# Recognition of the replisome organizer by an antibody Fv

The target was the replisome organizer: MARKRMISPNFWTDEKVGECSVQERLLFMGLISNADDEGYGRANPKLLKSLIFPYDDLRASDLEKWLSHLGGLKMLVLYKYEEQTYYYLPNFLKHQTINKPTETDFPRLETERCSITTVVIQ

The starting Fv, with VH and VL each numbered sequentially, was: VH: QVQLQQSGPGLVKPSGTLSLTCAVSGASNILSLYLSWVRQSPGRGLEWIGGILGKVLTKYSPSLKSRVTMSVDQPKNQFSLHLTSVTAADTAVYYCARFTEKGSYWGQGTLVTVSS VL: DIQLTQSPSSLSVSVGDRVTITCRASQAIYTRLAWYQQKPGKAPKLLLYAASKLQSGVPSRFSGSGSGTDFTLTISSLQPEDFATYYCQHNDLDKFFGGGTKVEIK

Backbone model:
Amino acid sequence: MARKRMISPNFWTDEKVGECSVQERLLFMGLISNADDEGYGRANPKLLKSLIFPYDDLRASDLEKWLSHLGGLKMLVLYKYEEQTYYYLPNFLKHQTINKPTETDFPRLETERCSITTVVIQ
Amino acid sequence: QVQLQQSGPGLVKPSGTLSLTCAVSGASNILSLYLSWVRQSPGRGLEWIGGILGKVLTKYSPSLKSRVTMSVDQPKNQFSLHLTSVTAADTAVYYCARFTEKGSYWGQGTLVTVSS
Amino acid sequence: DIQLTQSPSSLSVSVGDRVTITCRASQAIYTRLAWYQQKPGKAPKLLLYAASKLQSGVPSRFSGSGSGTDFTLTISSLQPEDFATYYCQHNDLDKFFGGGTKVEIK
Repeated sequence: MARKRMISPNFWTDEKVGECSVQERLLFMGLISNADDEGYGRANPKLLKSLIFPYDDLRASDLEKWLSHLGGLKMLVLYKYEEQTYYYLPNFLKHQTINKPTETDFPRLETERCSITTVVIQ
Repeated sequence: QVQLQQSGPGLVKPSGTLSLTCAVSGASNILSLYLSWVRQSPGRGLEWIGGILGKVLTKYSPSLKSRVTMSVDQPKNQFSLHLTSVTAADTAVYYCARFTEKGSYWGQGTLVTVSS
Repeated sequence: DIQLTQSPSSLSVSVGDRVTITCRASQAIYTRLAWYQQKPGKAPKLLLYAASKLQSGVPSRFSGSGSGTDFTLTISSLQPEDFATYYCQHNDLDKFFGGGTKVEIK
């Protein structure tokens, strides 16, 4: 599912990234590295804390806030399906070269009864 | 089940803007639906124009990207297509549609003619 | 962007014939392919989803196969109501269609 990922040099100069805190930028990098080959992943804050920040004294509410802000900047889409929360990285595939990509095991955005939980910042 | 009902003018002048609206019923939250526009010229194939997911994601066909915009009006449960600078080549039947992994839902279709 | 090449563009066939239509994707799309039937003046009708799964109400003479880049729609014994145009579709967030295959009476 997860594999080594590329980061575009243009990420660092994107205006949306300029509106992110250092913690939010690190979280976003962690989401890229933990996403499947289609750019999907679980957005459970306790899980993400254990995967991305295992040695830091952080609360789930910190990650919820950072995920919400990244969603508001349209850097990811947060959604819910059958009581579980997921993320999708809309620009993921534009920046990756993936040999023999693996199909997602997660519900896709067009799956019936998905509920978008992202609130876009104007 | 989601139901799609189209509205909008069937005649547009060259260089004008094609504007169509699709009313969505049978869903609790239009912002959570990935909704598309598709067109088909008389006697020709289906062409996907683009798709929109609330305010969070918009995708446009590369061939139309410079001329197309789509939007969602949540209070009215509607989403809209705007195609600018139209020519006779844009004469087609236009459909709003919802494509899921297991289903497809289509509006009734609107013939839009571009003529002086 | 994924391109779908559909062949043949048209077929002239008789009732009872076995019909085979192919769709080739420019990149691997696994099973994210749908097949549609369209008759004149009507919106397209979904026949198969996930490359091979039959939509409710679609006769069993329709079948689909393929994974990755090469996909096939088969009508085992063509019926009079099957004269139509058939489209494949990459069913992802980009919803590109193939060019279509017109199946017409010989």

All structures and changes in binding described here were predicted by computation, and none was observed experimentally.

## The first loops and the VH CDR3

The first variant was VH L31I + VL Y30D. VH Leu31 only grazed target Ile116, while VL Tyr30 lay against target Pro101 and Glu103 and hydrogen-bonded to the Pro101 backbone. The pair was predicted to leave the Fv far less able to bind, and no reliable complex emerged. Trading an aromatic ring for a carboxylate beside Glu103 may have cost packing and added repulsion, although neither substitution was tested alone.

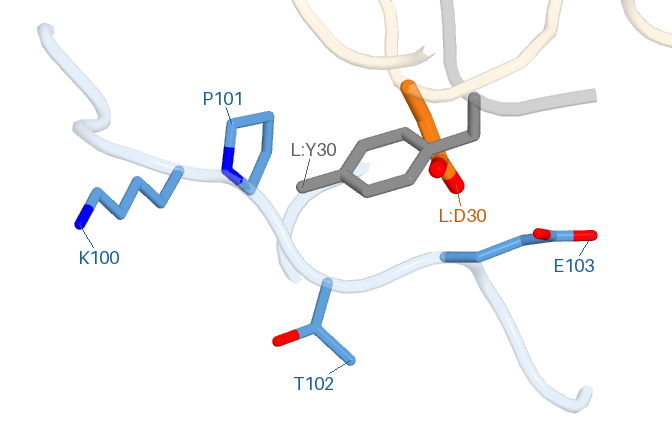
VL Y30D near target Pro101 and Glu103, with the old side chain gray, the new one orange and target residues blue. Here and below, any dashes link polar atoms that lie close in one sampled model; the discussion ignores those that don't recur across predictions.

VH S32L + VL L93Y came next. VH Ser32 rested on target Ser115 and hydrogen-bonded to the backbone of Ile116, and VL Leu93 packed against target Tyr88 and Leu109. This variant was dropped, its computed binding being much poorer. Its placement on the target was uncertain, but leucine could not have supplied a side-chain hydrogen bond, and tyrosine may have been too bulky for its site.

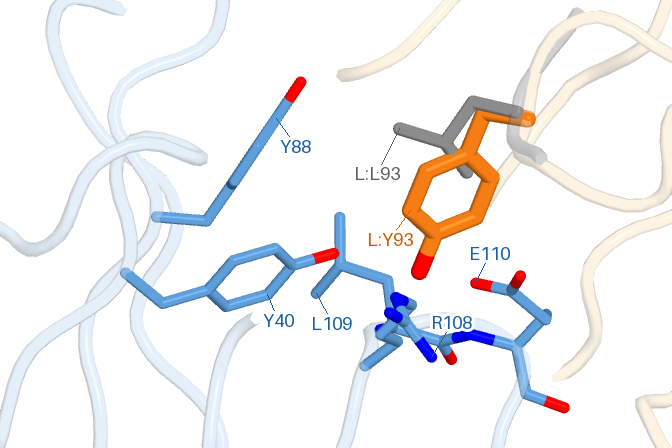
VL L93Y, laid onto the earlier design's pose, near target Tyr88 and Leu109.

VH E101D shortened an acidic CDR3 residue that had only brushed target Arg108, Glu110 and Thr111. The variant was predicted to bind more strongly than the starting design and became the current lead. VH Asp101 settled against Thr111 and hydrogen-bonded to the backbone of target Glu112. Since the charge was unchanged, the gain probably came from fit, with the shorter, less flexible side chain holding its carboxylate nearer the target's main chain.

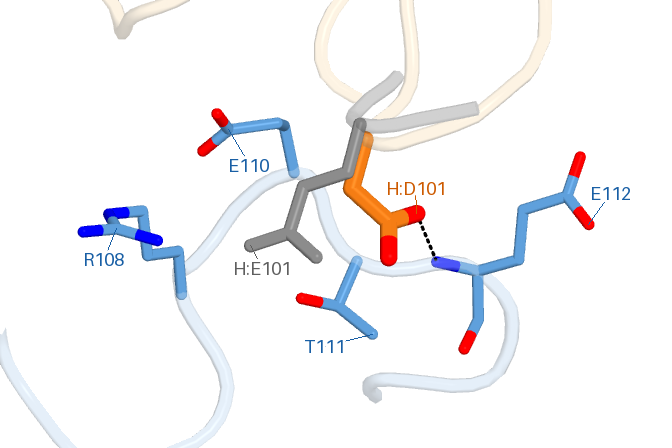
VH E101D beside target Arg108, Glu110, Thr111 and Glu112.

## The hydrophobic contacts and their neighbors

VH S32R + VL L93N revisited the serine at target Ser115 and Ile116 and the leucine at target Tyr88 and Leu109. Introducing them lowered predicted binding sharply, and the model could not dock the Fv with confidence. Arginine may have crowded a close approach to the backbone, or asparagine may have been too polar for the leucine's hydrophobic partners.

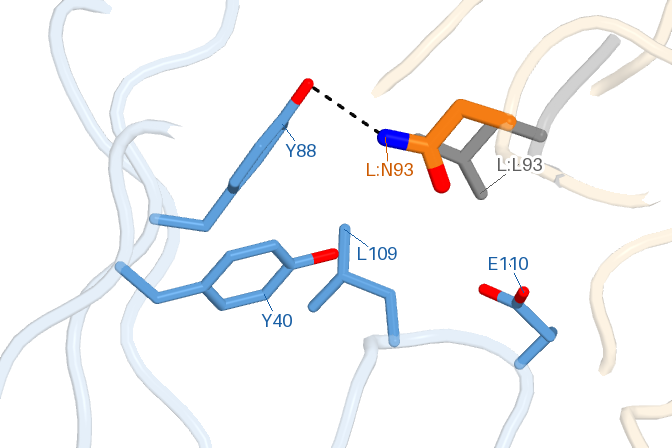
VL L93N among target Tyr40, Tyr88, Leu109 and Glu110.

VL L93I, on its own, swapped the leucine touching target Tyr88 and Leu109 for its isomer. In the model, this variant probably bound worse than the current lead. VL Ile93 kept Leu109 but lost Tyr88, and a new hydrogen bond from the VH Lys55 backbone to target Lys74 did not compensate. Hydrophobicity was evidently not enough: isoleucine branches closer to the backbone and seemed unable to span both partners.

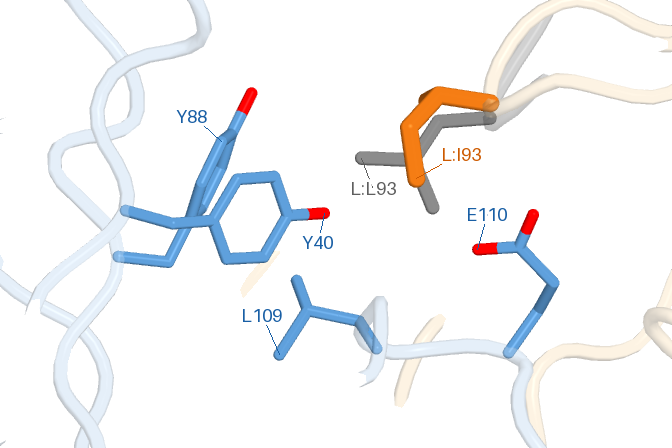
VL L93I with target Tyr88 and Leu109.

VH V56I + VH T100R altered two well-engaged residues. VH Val56, in CDR2, nestled among target Val77, Ile116, Thr118 and Val120, while VH Thr100 both packed against and hydrogen-bonded to target Glu112. The variant's predicted binding fell far short of the current lead's, with no dependable structure. Arginine might have seemed a natural partner for glutamate, but either enlargement could have disturbed a snug fit.

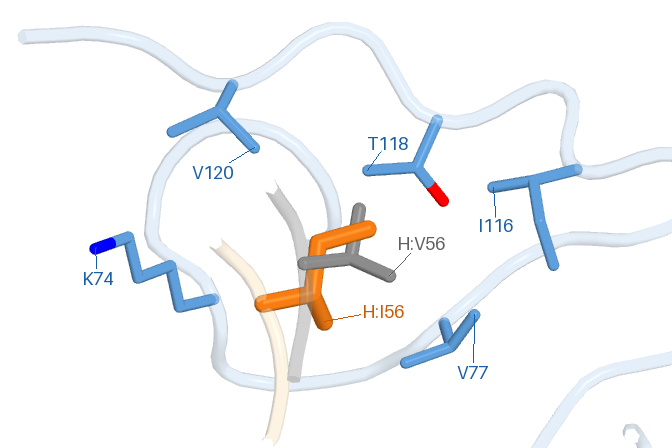
VH V56I facing target Val77, Ile116, Thr118 and Val120.

## The VL CDR1 and the heavy-chain loops

VL Y30F + VL R32Y changed two neighbors in CDR1. In the current lead, VL Tyr30 packed on target Glu38, Pro101 and Glu103. VL Arg32 formed a salt bridge with Glu38 but also pressed against the like-charged target Arg108. The pair was expected to leave the Fv better able to bind, and the variant became the current lead.

VL Phe30 kept the earlier packing and added target Thr102. VL Tyr32 hydrogen-bonded to Glu38 and lay against Glu38, Glu103 and Arg108. Arg108 also gained a salt bridge with VL Asp92 and a hydrogen bond to the VL Asn91 backbone, while VH Asp101 made a main-chain hydrogen bond with target Glu110. Removing the opposing positive charge plausibly freed Arg108 to engage the light chain, though the two substitutions' shares were not separated.

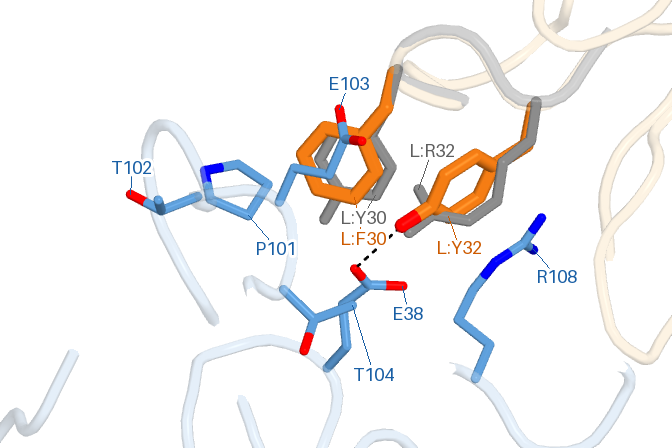
VL R32Y and VL Y30F with target Glu38, Pro101, Thr102, Glu103 and Arg108.

VH L31F + VH F99Y enlarged two residues with only glancing contacts, VH Leu31 with target Ile116 and VH Phe99 with target Glu110. The variant was rejected on a steep predicted loss of binding, and its position on the target was unresolved. Such sparse contacts did not explain the loss; these residues may have helped to shape their loops.

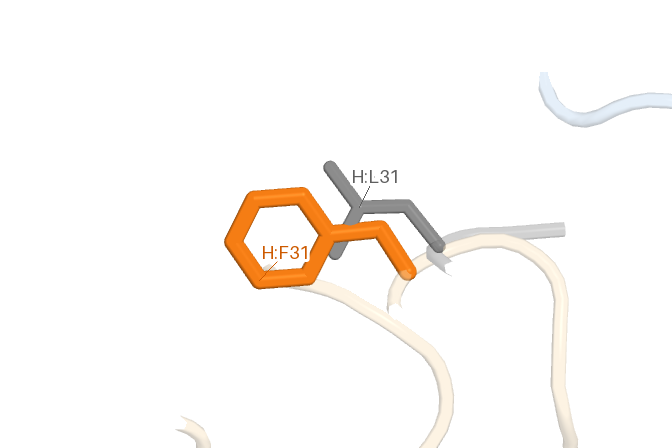
VH L31F, with no target residue close enough to be drawn.

## The two CDR3 loops and the VH CDR1

VH D101S + VL L93I changed both CDR3 loops. VH Asp101 packed on target Thr111 and hydrogen-bonded to the backbones of Glu110 and Glu112, while VL Leu93 still bridged target Tyr88 and Leu109. The variant was computed to bind far more weakly than the current lead and yielded no trustworthy complex. VL L93I alone had cost less in an earlier background, suggesting that serine added to the damage.

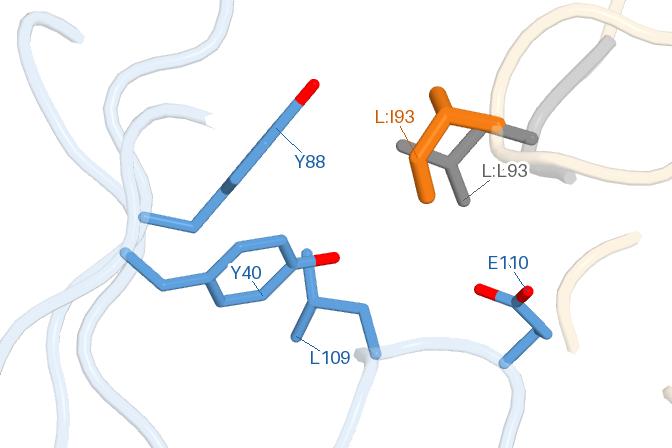
VL L93I beside target Tyr88, Leu109 and Glu110.

VH S32I + VH R98M replaced the serine that touched target Ser115 and hydrogen-bonded to Ile116, along with an arginine at the fringe of target Glu112. These substitutions greatly reduced modelled binding. VH Ile32 packed on Ile116 but lost the hydrogen bond and the Ser115 contact. VH Met98 made no lasting contact, and VH Leu53 came away from target Leu109. The lost hydrogen bond was one likely cause, and the arginine may also have supported its loop.

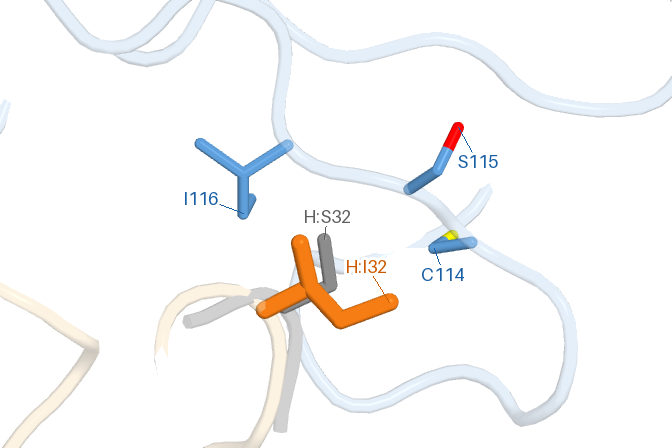
VH S32I next to target Cys114, Ser115 and Ile116.

VL L93A cut the side chain lying on target Tyr88 and Leu109 back to a methyl group. The variant probably bound far worse, according to a prediction that found no settled binding mode. As a single substitution, it gave the clearest evidence that this leucine anchored the interface, presumably by filling space that alanine left empty.

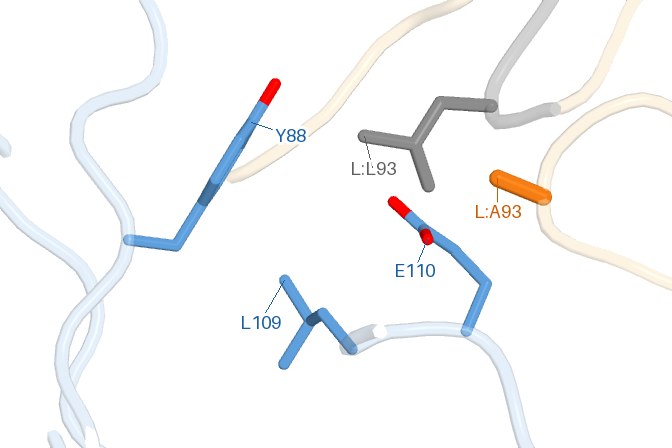
VL L93A opposite target Tyr88, Leu109 and Glu110.

## The surface around target Arg108 and Glu110

VH Y34H + VL D92Y involved a tyrosine that packed on target Glu110 and an aspartate that paired with target Arg108 while lying near the like charges of Glu38 and Glu110. In predicted binding, the variant underperformed the current lead. VH His34 touched Glu110 and target Leu109, hydrogen-bonding to the latter's backbone, but VL Tyr92 only skimmed its surroundings and the salt bridge was gone. Elsewhere, VH Leu57 reached target Pro90, VH Asp101 packed on Glu110, and VL Thr31 hydrogen-bonded to target Glu103. These added contacts brought no net benefit, and the cause of the loss remained unclear.

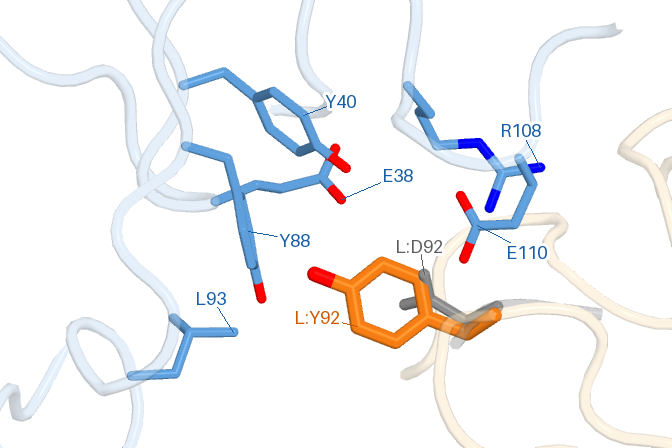
VL D92Y among target Glu38, Tyr88, Arg108 and Glu110.

VL F30I + VL L93H removed the ring covering target Glu38 and Pro101 through Glu103, together with the leucine on target Tyr88 and Leu109. The Fv was predicted to be much less able to bind. VL Ile30 lost Pro101 and Thr102. VL His93 retained the leucine's packing partners and hydrogen-bonded to target Tyr40, Tyr88 and Glu110. Either the smaller footprint at VL 30 or the cost of stripping water from a polar histidine could have outweighed those bonds.

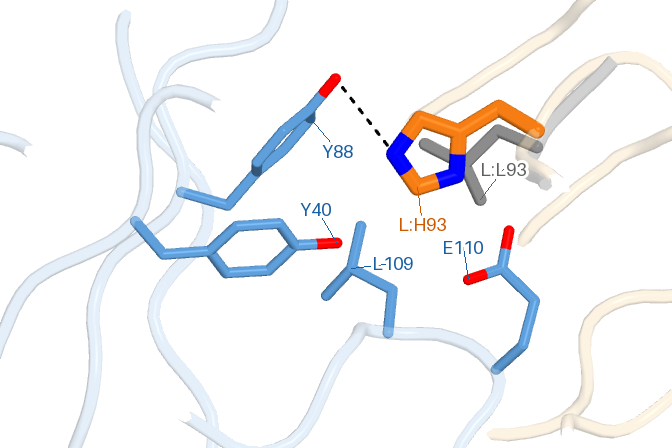
VL L93H with target Tyr40, Tyr88, Leu109 and Glu110.

VH S32D + VL D92S exchanged the serine at target Ser115 and Ile116, and the aspartate that bridged to target Arg108 close to the acidic Glu38 and Glu110. This variant was kept as the current lead, with better predicted binding. VH Asp32 preserved the Ser115 contact and the hydrogen bond to the Ile116 backbone. VL Ser92 made only faint contact with Arg108 and Glu110. Relief from the two glutamates may have been worth more than the salt bridge, although VH Asp32 could also have contributed.

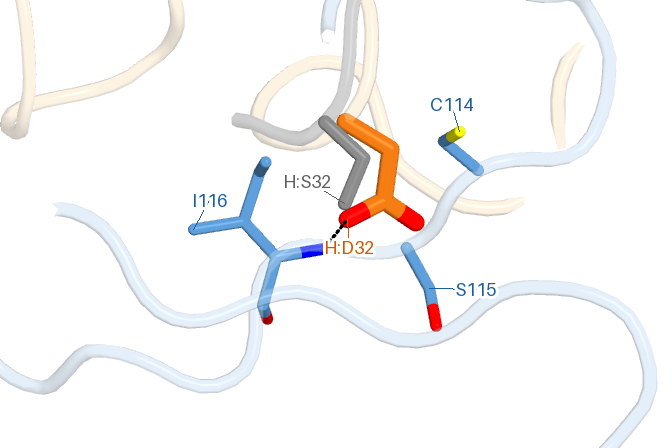
VH S32D beside target Ser115 and Ile116.

VH D101Y + VL Y32L replaced the aspartate resting on target Thr111 and the tyrosine that hydrogen-bonded to target Glu38 and packed on Glu38, Glu103 and Arg108. The variant was modelled as binding more weakly than the current lead. VH Tyr101 just brushed target Glu110, and VL Leu32 kept only Arg108. VH Tyr34 also lost its packing on Glu110, and VL Asn91 its hydrogen bond to Arg108. Both replacements appeared to fit less well, loosening neighboring contacts too.

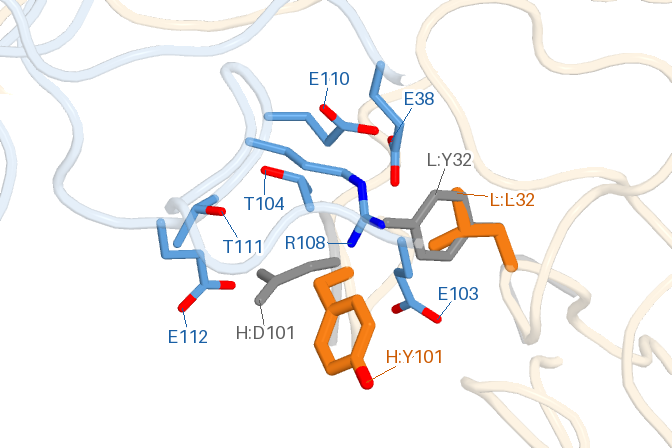
VL Y32L and VH D101Y with target Glu38, Glu103, Arg108, Glu110 and Thr111.

## The interface as a whole

The best design carried VH S32D + VH E101D + VL Y30F + VL R32Y + VL D92S. It was predicted to bind far better than the starting Fv, through a confidently modelled interface.

Its sequence was: VH: QVQLQQSGPGLVKPSGTLSLTCAVSGASNILDLYLSWVRQSPGRGLEWIGGILGKVLTKYSPSLKSRVTMSVDQPKNQFSLHLTSVTAADTAVYYCARFTDKGSYWGQGTLVTVSS VL: DIQLTQSPSSLSVSVGDRVTITCRASQAIFTYLAWYQQKPGKAPKLLLYAASKLQSGVPSRFSGSGSGTDFTLTISSLQPEDFATYYCQHNSLDKFFGGGTKVEIK

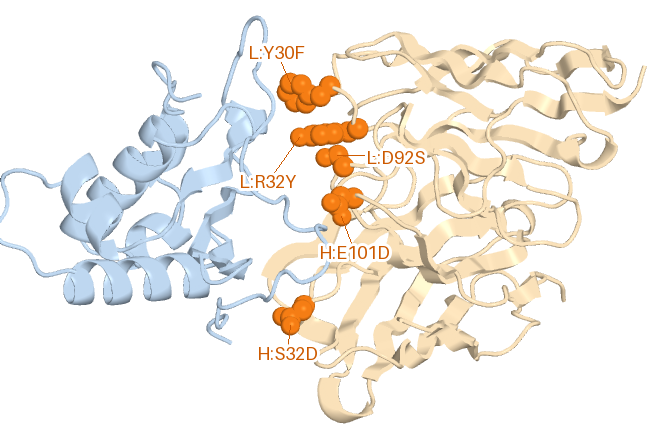
The final complex, with the target pale blue, the binder pale orange and the side chains that differ from the start as orange spheres.

The predictions favored leucine at VL 93, spanning target Tyr88 and Leu109, supported by VH Leu53 on target Leu109 and Ile116 and by VH Val56 on target Val77, Ile116 and Thr118. They favored aromatic rings in the VL CDR1: phenylalanine at position 30 across target Pro101 through Glu103, and tyrosine at 32 between target Glu38 and Arg108. Short polar side chains suited VH 32, at the target Ile116 backbone, and VL 92, among mixed charges, while aspartate suited VH 101, against target Thr111. The best design also retained VH Thr100 and Tyr105 as hydrogen-bond partners for target Glu112, and VH Tyr34 and VL Lys95 for packing and a salt bridge with target Glu110.

The firmest prediction was against shrinking or reshaping VL Leu93. Paired substitutions, less conclusively, argued against large or hydrophobic residues at VH 32, loss of either VL CDR1 ring, and salt bridges that came with a like charge close by.